Substitutions in a helical minibinder against a Pseudomonas DUF4879 domain-containing protein

Target sequence: MQLKKRIFAALAVTSLFAAGAAYAGPPVQITVKNLGTADAKYSVIGNNEALTNSSATPKPKDSIAPNQAFTFVVTGPLSPDLTNAFVRYAIGGKTCVFRTAFVKTIAPGGLGGTITYIPKWTKDATASGGASCNATITSANLSNYSWNVEFTIK

Starting minibinder, 88 residues: NNDDDDDDAERIRRFFARIIRGLRRILERHQRKVAAGESSPARYRRIEATAIKAQDAIMAFLQNSDSIELLKDLLEILRELEELLRQV

Co-folded model of the target and the binder:
Amino acid sequence: MQLKKRIFAALAVTSLFAAGAAYAGPPVQITVKNLGTADAKYSVIGNNEALTNSSATPKPKDSIAPNQAFTFVVTGPLSPDLTNAFVRYAIGGKTCVFRTAFVKTIAPGGLGGTITYIPKWTKDATASGGASCNATITSANLSNYSWNVEFTIK
Amino acid sequence: NNDDDDDDAERIRRFFARIIRGLRRILERHQRKVAAGESSPARYRRIEATAIKAQDAIMAFLQNSDSIELLKDLLEILRELEELLRQV
Repeated sequence: MQLKKRIFAALAVTSLFAAGAAYAGPPVQITVKNLGTADAKYSVIGNNEALTNSSATPKPKDSIAPNQAFTFVVTGPLSPDLTNAFVRYAIGGKTCVFRTAFVKTIAPGGLGGTITYIPKWTKDATASGGASCNATITSANLSNYSWNVEFTIK
Repeated sequence: NNDDDDDDAERIRRFFARIIRGLRRILERHQRKVAAGESSPARYRRIEATAIKAQDAIMAFLQNSDSIELLKDLLEILRELEELLRQV
């Protein structure tokens, strides 16, 4: 509750940021590989995973068998300058929370010329319960900013 | 009603999208002020550095979501930016 109130107050104060046209952000192709010995189960716990799930095509597979993989695409619905995804898989008590994002950032040194952007892609994998979790950006397109990421759980 | 579980993640991302677009417009406007002699290259670089800090804070939040401290950091950076823009 406190965080919601602070966010809304901040939105009211930031009138310098006039609304622009909203277009979808670049898509990310996500491949989840189960490197473990039991089924990896998909779950949606918080709003970040819920937004990812609603933006995914196809929906993330509920269960990935050992040595199998599943691929889906997430598109950011709100801006061409940002796409991100939060994906949670678990093998029993071993849990991986995976994250990836694209943000279009301003390149320094633009004085006297056109302001240009540097694309930035991030990845993260947070392990709990003894899981082994990895995230790898396998490719990124510098023209349309789409990217591919591989998430592994063991 | 079930508004307690509303789209906080979506609202935060809309806020970030507005910041990212707005920072470009702010720099473009100030670039014109420098060209018109109404500001200096040094002042432009301070505004630019602060804008880049705001973008870095957005990236940090996306890697560590639910961190109220990272969101507080972003808000302080935006306040700093507003102050720089208000100075003549």

The site ran from a helical patch on the target (N47 to S54), past L78 and L82 and across several strands (including R99 to I106 and K120 to D124), to a glycine-rich loop around L111. The binder began with its first two helices along this surface, while its first and third also touched the target's N-terminal segment. All structures and binding outcomes here came from computational prediction, and none was measured.

Mutant 1. With I20T and M59A, the binder ranked lower than the starting design. I20, in the first helix, had rested against target D81, L82 and V103, but threonine kept only D81. M59, in the second helix, had spanned target V103, K120 and T122, and alanine reached only V103. Both substitutions removed nonpolar bulk, which probably left the strands less well covered.

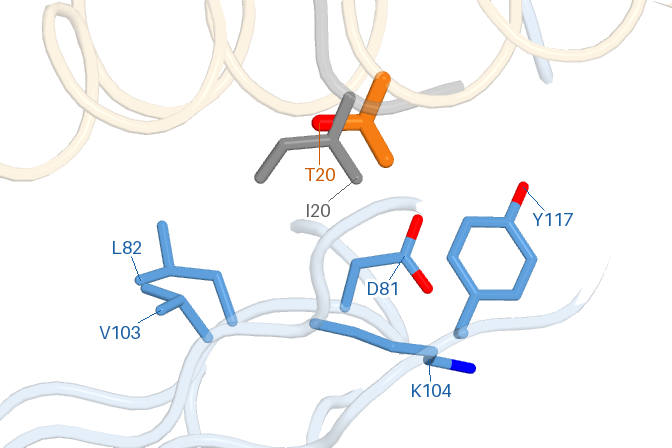
I20T beside target D81, L82, V103 and Y117, with the old side chain gray, the new one orange and target residues blue. These views use one predicted model apiece and draw its polar contacts as dashes; some don't hold up in repeat predictions, and the text doesn't count them.

Mutant 2. E48P and D56E, both in the second helix, dropped the design far below the start. E48 had lain against target P108 and hydrogen-bonded to the backbone of G109, while D56 had formed a salt bridge with target K120. The mutant could not be placed reliably on the target. Proline lacks glutamate's hydrogen-bonding side chain and tends to disrupt helices, making it the likelier culprit, although a longer acid at 56 may also have hurt.

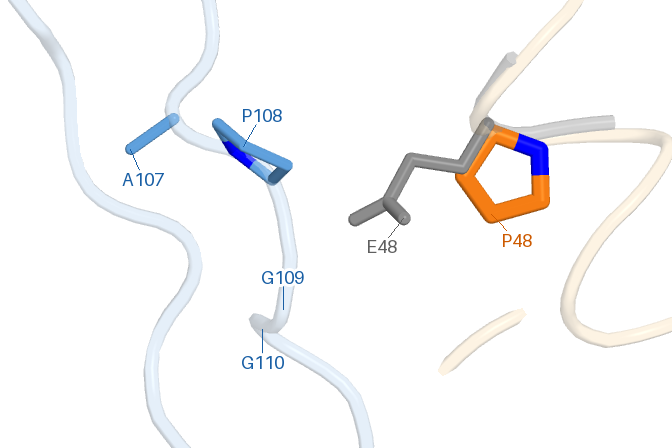
E48P laid onto the earlier design's pose, near target A107, P108, G109 and G110.

Mutant 3. Combining I19V and L23K gave a design expected to be a much weaker binder than the start. Both original residues, a turn apart in the first helix, had contacted target F17, and the mutant's binding position was uncertain. Valine is a modest trim, whereas lysine put a charge on a nonpolar face and could plausibly have disturbed either the interface or the binder's fold.

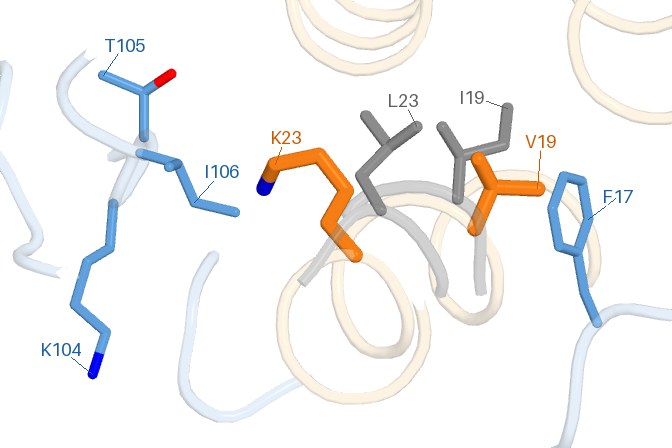
L23K and I19V with target F17, K104, T105 and I106.

Mutant 4. D5S, R13L and S65P together ranked higher than the start. Near the binder's N-terminus, S5 made a backbone hydrogen bond with target N47, which aspartate had only grazed. R13 had hydrogen-bonded to target N48 and N84 and touched L82; leucine gave up those bonds but nestled against both L78 and L82. In the loop after the second helix, P65 lost serine's bond to target N48, kept F86 and added R99. Nonpolar packing may have outweighed the lost bonds, though no substitution could be credited individually. All three were carried forward.

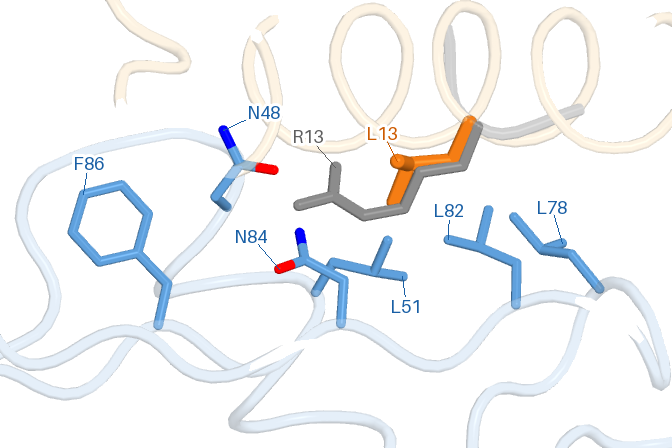
R13L among target N48, L51, L78, L82, N84 and F86.

Mutant 5. L13A with F16Q ranked far lower than the best design so far, mutant 4. Alanine hardly reached target L78 and L82, the pair that L13 had covered. Position 16 made only glancing target contacts as either residue, but glutamine removed an aromatic ring that may have supported the binder's core. The result was consistent with a need for nonpolar bulk in this part of the first helix.

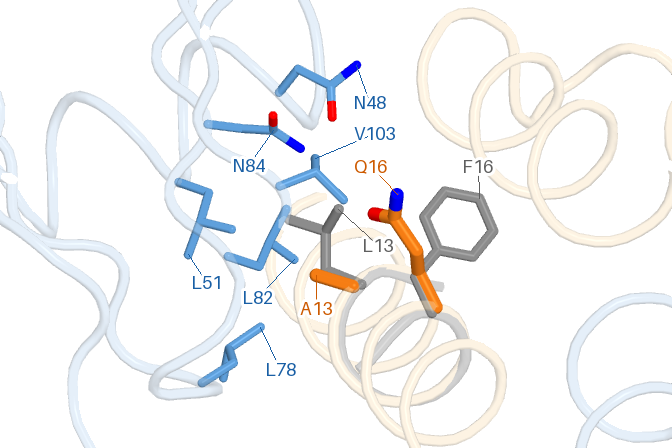
L13A and F16Q near target L78, L82, N84 and V103.

Mutant 6. The predictions pointed to a much weaker binder when I26P, E48Q and L75K were made in mutant 4. P26 lost isoleucine's contact with target F17 and placed a proline within the first helix. E48 had been touching target P108 and bonding to the backbones of both G109 and G110, but glutamine retained only the G109 bond. Position 75, in the third helix, had little target contact before or after, so any harm from lysine probably acted through the fold.

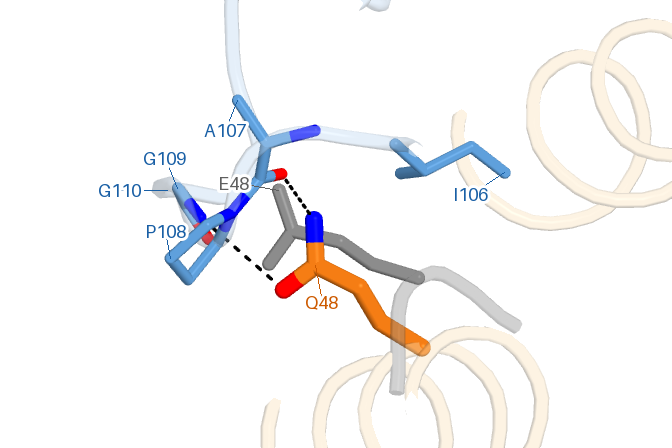
E48Q beside target I106, A107, P108, G109 and G110.

Mutant 7. A17M and E48T also ranked far below mutant 4. A17, in the first helix, had only skimmed target S79 and L82, and E48 had held the P108 to G110 stretch. No dependable model of the new complex emerged. Methionine may have crowded the interface, and threonine was probably too short to reach the loop. Glutamate's length and charge seem well suited to accepting hydrogen bonds from exposed backbone NH groups, but it was never replaced on its own.

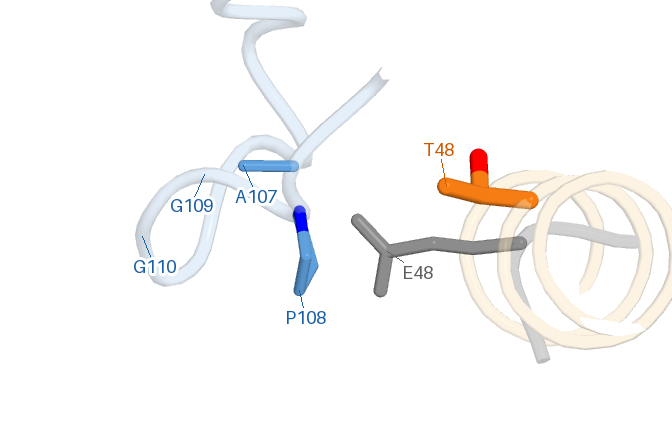
E48T near target A107, P108, G109 and G110.

Mutant 8. Next came A17T and R21E, which ranked lower than mutant 4. T17 pressed more closely on target S79 and L82 than alanine had. One turn along, R21 had lightly touched target D81, and glutamate now set a negative charge beside that acid. Repulsion was a plausible cause, although the larger residue at 17 could also have contributed.

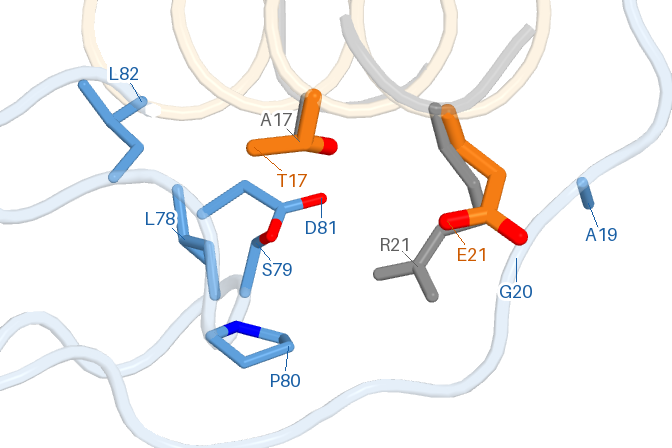
R21E and A17T beside target L78, S79, P80, D81 and L82.

Mutant 9. Relative to mutant 4, a design carrying I20N and L75V was expected to bind much more weakly. I20 had sat against target D81 and V103, whereas asparagine merely brushed them and K104. V75 lost leucine's faint contact with target L11. As in mutant 1, a polar residue at 20 accompanied a decline, suggesting that this position preferred a hydrophobic side chain.

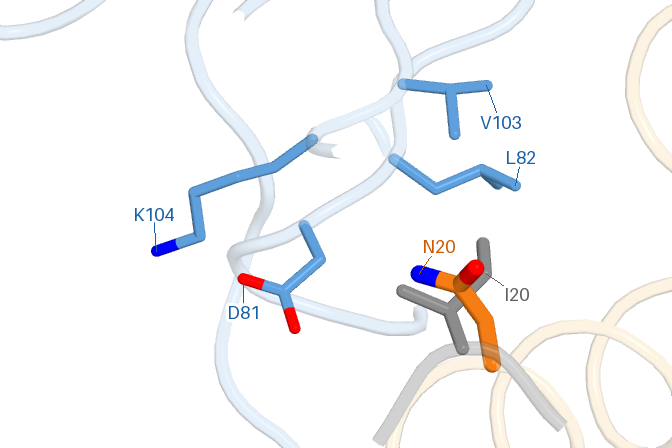
I20N with target D81, L82, V103 and K104.

Mutant 10. D6L plus A17I ranked lower than the best design so far, still mutant 4. L6, early in the first helix, settled against target A50 and L51, where aspartate had only grazed N47. I17 made firmer contact than alanine, with target L78 and S79. Elsewhere, however, binder A9, I20 and L62 lost contacts with target N48, D81 and A101, respectively. Every larger residue tried at 17 appeared in a lower-ranked mutant, so extra bulk there may have shifted the helix.

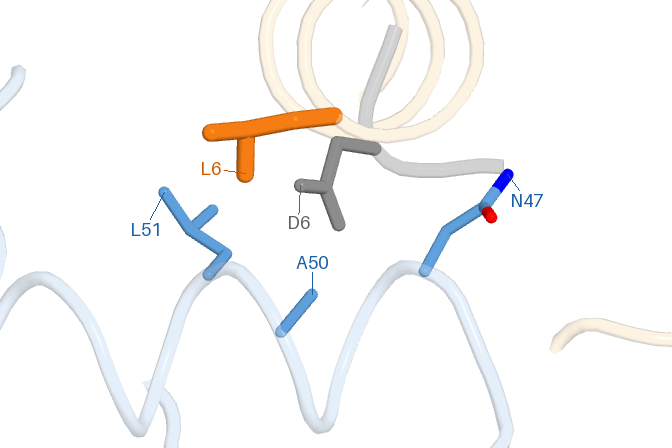
D6L beside target N47, A50 and L51.

Mutant 11. R21K and R29E left the ranking essentially level with mutant 4. Lysine preserved the positive charge and the light contact with target D81, while position 29, also in the first helix, had no consistent target contact in either form. A conservative swap and a change away from the interface evidently mattered little, and neither was kept.

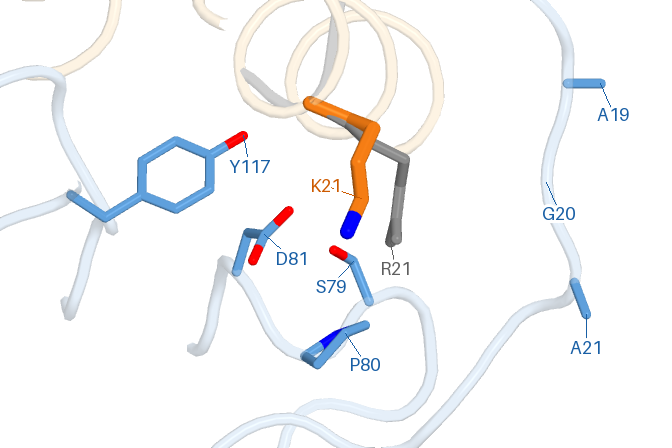
R21K near target S79, P80, D81 and Y117.

Mutant 12. Adding Q31N and Q63M produced a design expected to be a stronger binder than mutant 4. Late in the first helix, Q31 had bonded to the backbones of target G110 and G113. The shorter asparagine kept both, added G112 and traded contact with I115 for L111. At the end of the second helix, Q63 had touched only target T122. Methionine spread across R99, T100, A101, T122, K123 and D124 and made a backbone hydrogen bond with R99. Its flexible chain probably suited the nonpolar portions of these mostly polar residues. Either substitution could have driven the gain, and both were retained.

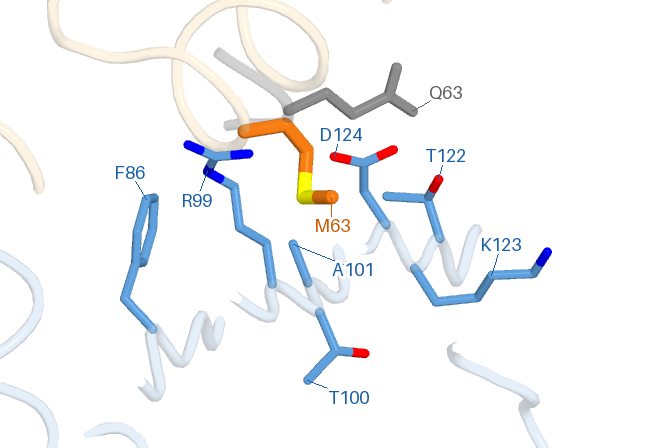
Q63M against target R99, T100, A101, T122, K123 and D124.

Mutant 13. D6M and Q55N ranked higher than mutant 12. D6 had by then been touching target A50, and methionine extended along that helix to L51 and S54. In the binder's second helix, N55 kept glutamine's contact with target T105 and its hydrogen bond to the I106 backbone. It no longer leaned on I106, but binder L23 and I52 now did. Better coverage of the target helix may have helped, though leucine at 6 had reached A50 and L51 in a lower-ranked mutant with a different partner substitution. Both changes were carried forward.

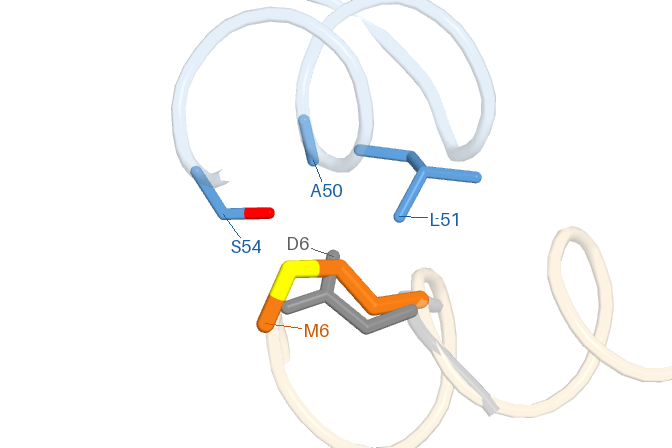
D6M with target A50, L51 and S54, the old binder laid onto the new pose.

Mutant 14. With E10I and I19V, the design ranked about the same as mutant 13. I10 contacted target L51 and L78, just as the glutamate had. V19 picked up target F17, which I19 no longer touched consistently, while binder A9 and L62 each lost a contact. Neither substitution was kept. The apparent tolerance of V19 pointed to L23K as the main problem in mutant 3, although the backgrounds differed.

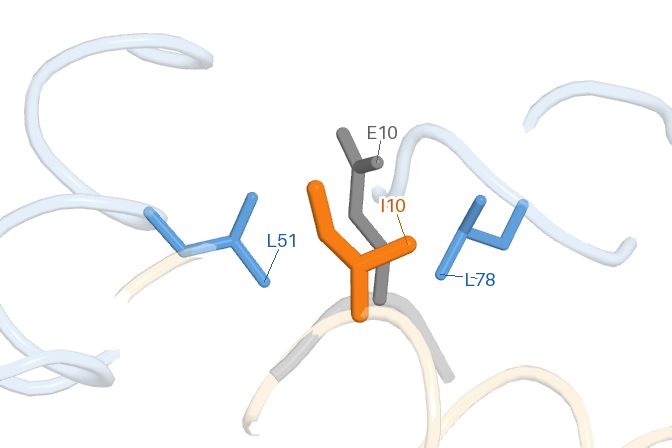
E10I beside target L51 and L78.

Mutant 15. D4S, R21P and K53R made no clear difference in rank against mutant 13. Binder positions 4 and 53 lacked stable target contacts before and after. R21 had formed a salt bridge with target D81 in mutant 13, whereas proline only brushed D81 and Y117. The bridge therefore seemed dispensable, even if an acid at 21 might be unwelcome. These substitutions were not retained.

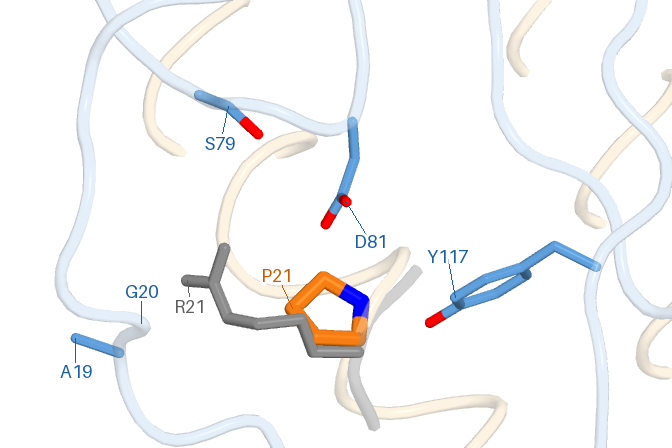
R21P near target S79, D81 and Y117.

The best design overall was mutant 13, carrying D5S, D6M, R13L, Q31N, Q55N, Q63M and S65P. It ranked far higher than the start, and its interface was predicted with confidence.

Final sequence: NNDDSMDDAERILRFFARIIRGLRRILERHNRKVAAGESSPARYRRIEATAIKANDAIMAFLMNPDSIELLKDLLEILRELEELLRQV

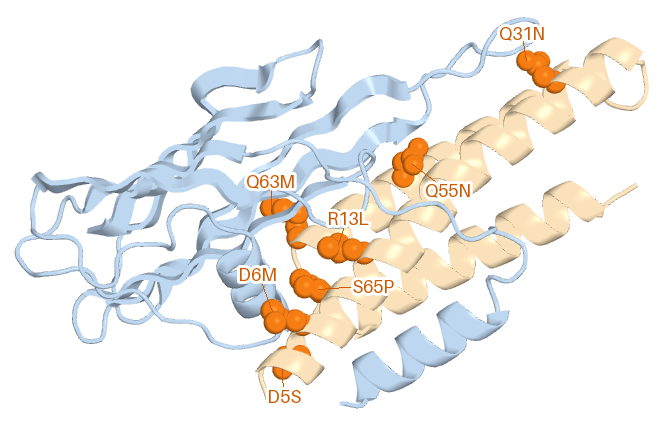
The final complex, with the target pale blue, the binder pale orange and side chains that differ from the start shown as orange spheres.

For this target, the predictions favored two helices presenting substantial hydrophobic side chains: binder M6 on target A50 and L51, L13 on L78 and L82, I20 by L82 and Y117, L23 and L27 on I106, and M59 and M63 across the strands around A101 and T122. Binder P65 added contact with target F86. Exposed target backbone was best met by polar side chains, with binder N31 and E48 at the glycine-rich loop and N55 at I106. Binder S5 bonded to target N47, and D56 paired with K120.

The predictions argued against shrinking binder positions 13 or 59, putting polar or charged residues at 20 or 23, replacing E48, enlarging A17, or placing an acid beside target D81. Proline appeared unfavorable at 26 and 48 but was tolerated at 21. Because every mutant combined substitutions, these preferences for individual positions remain inferences.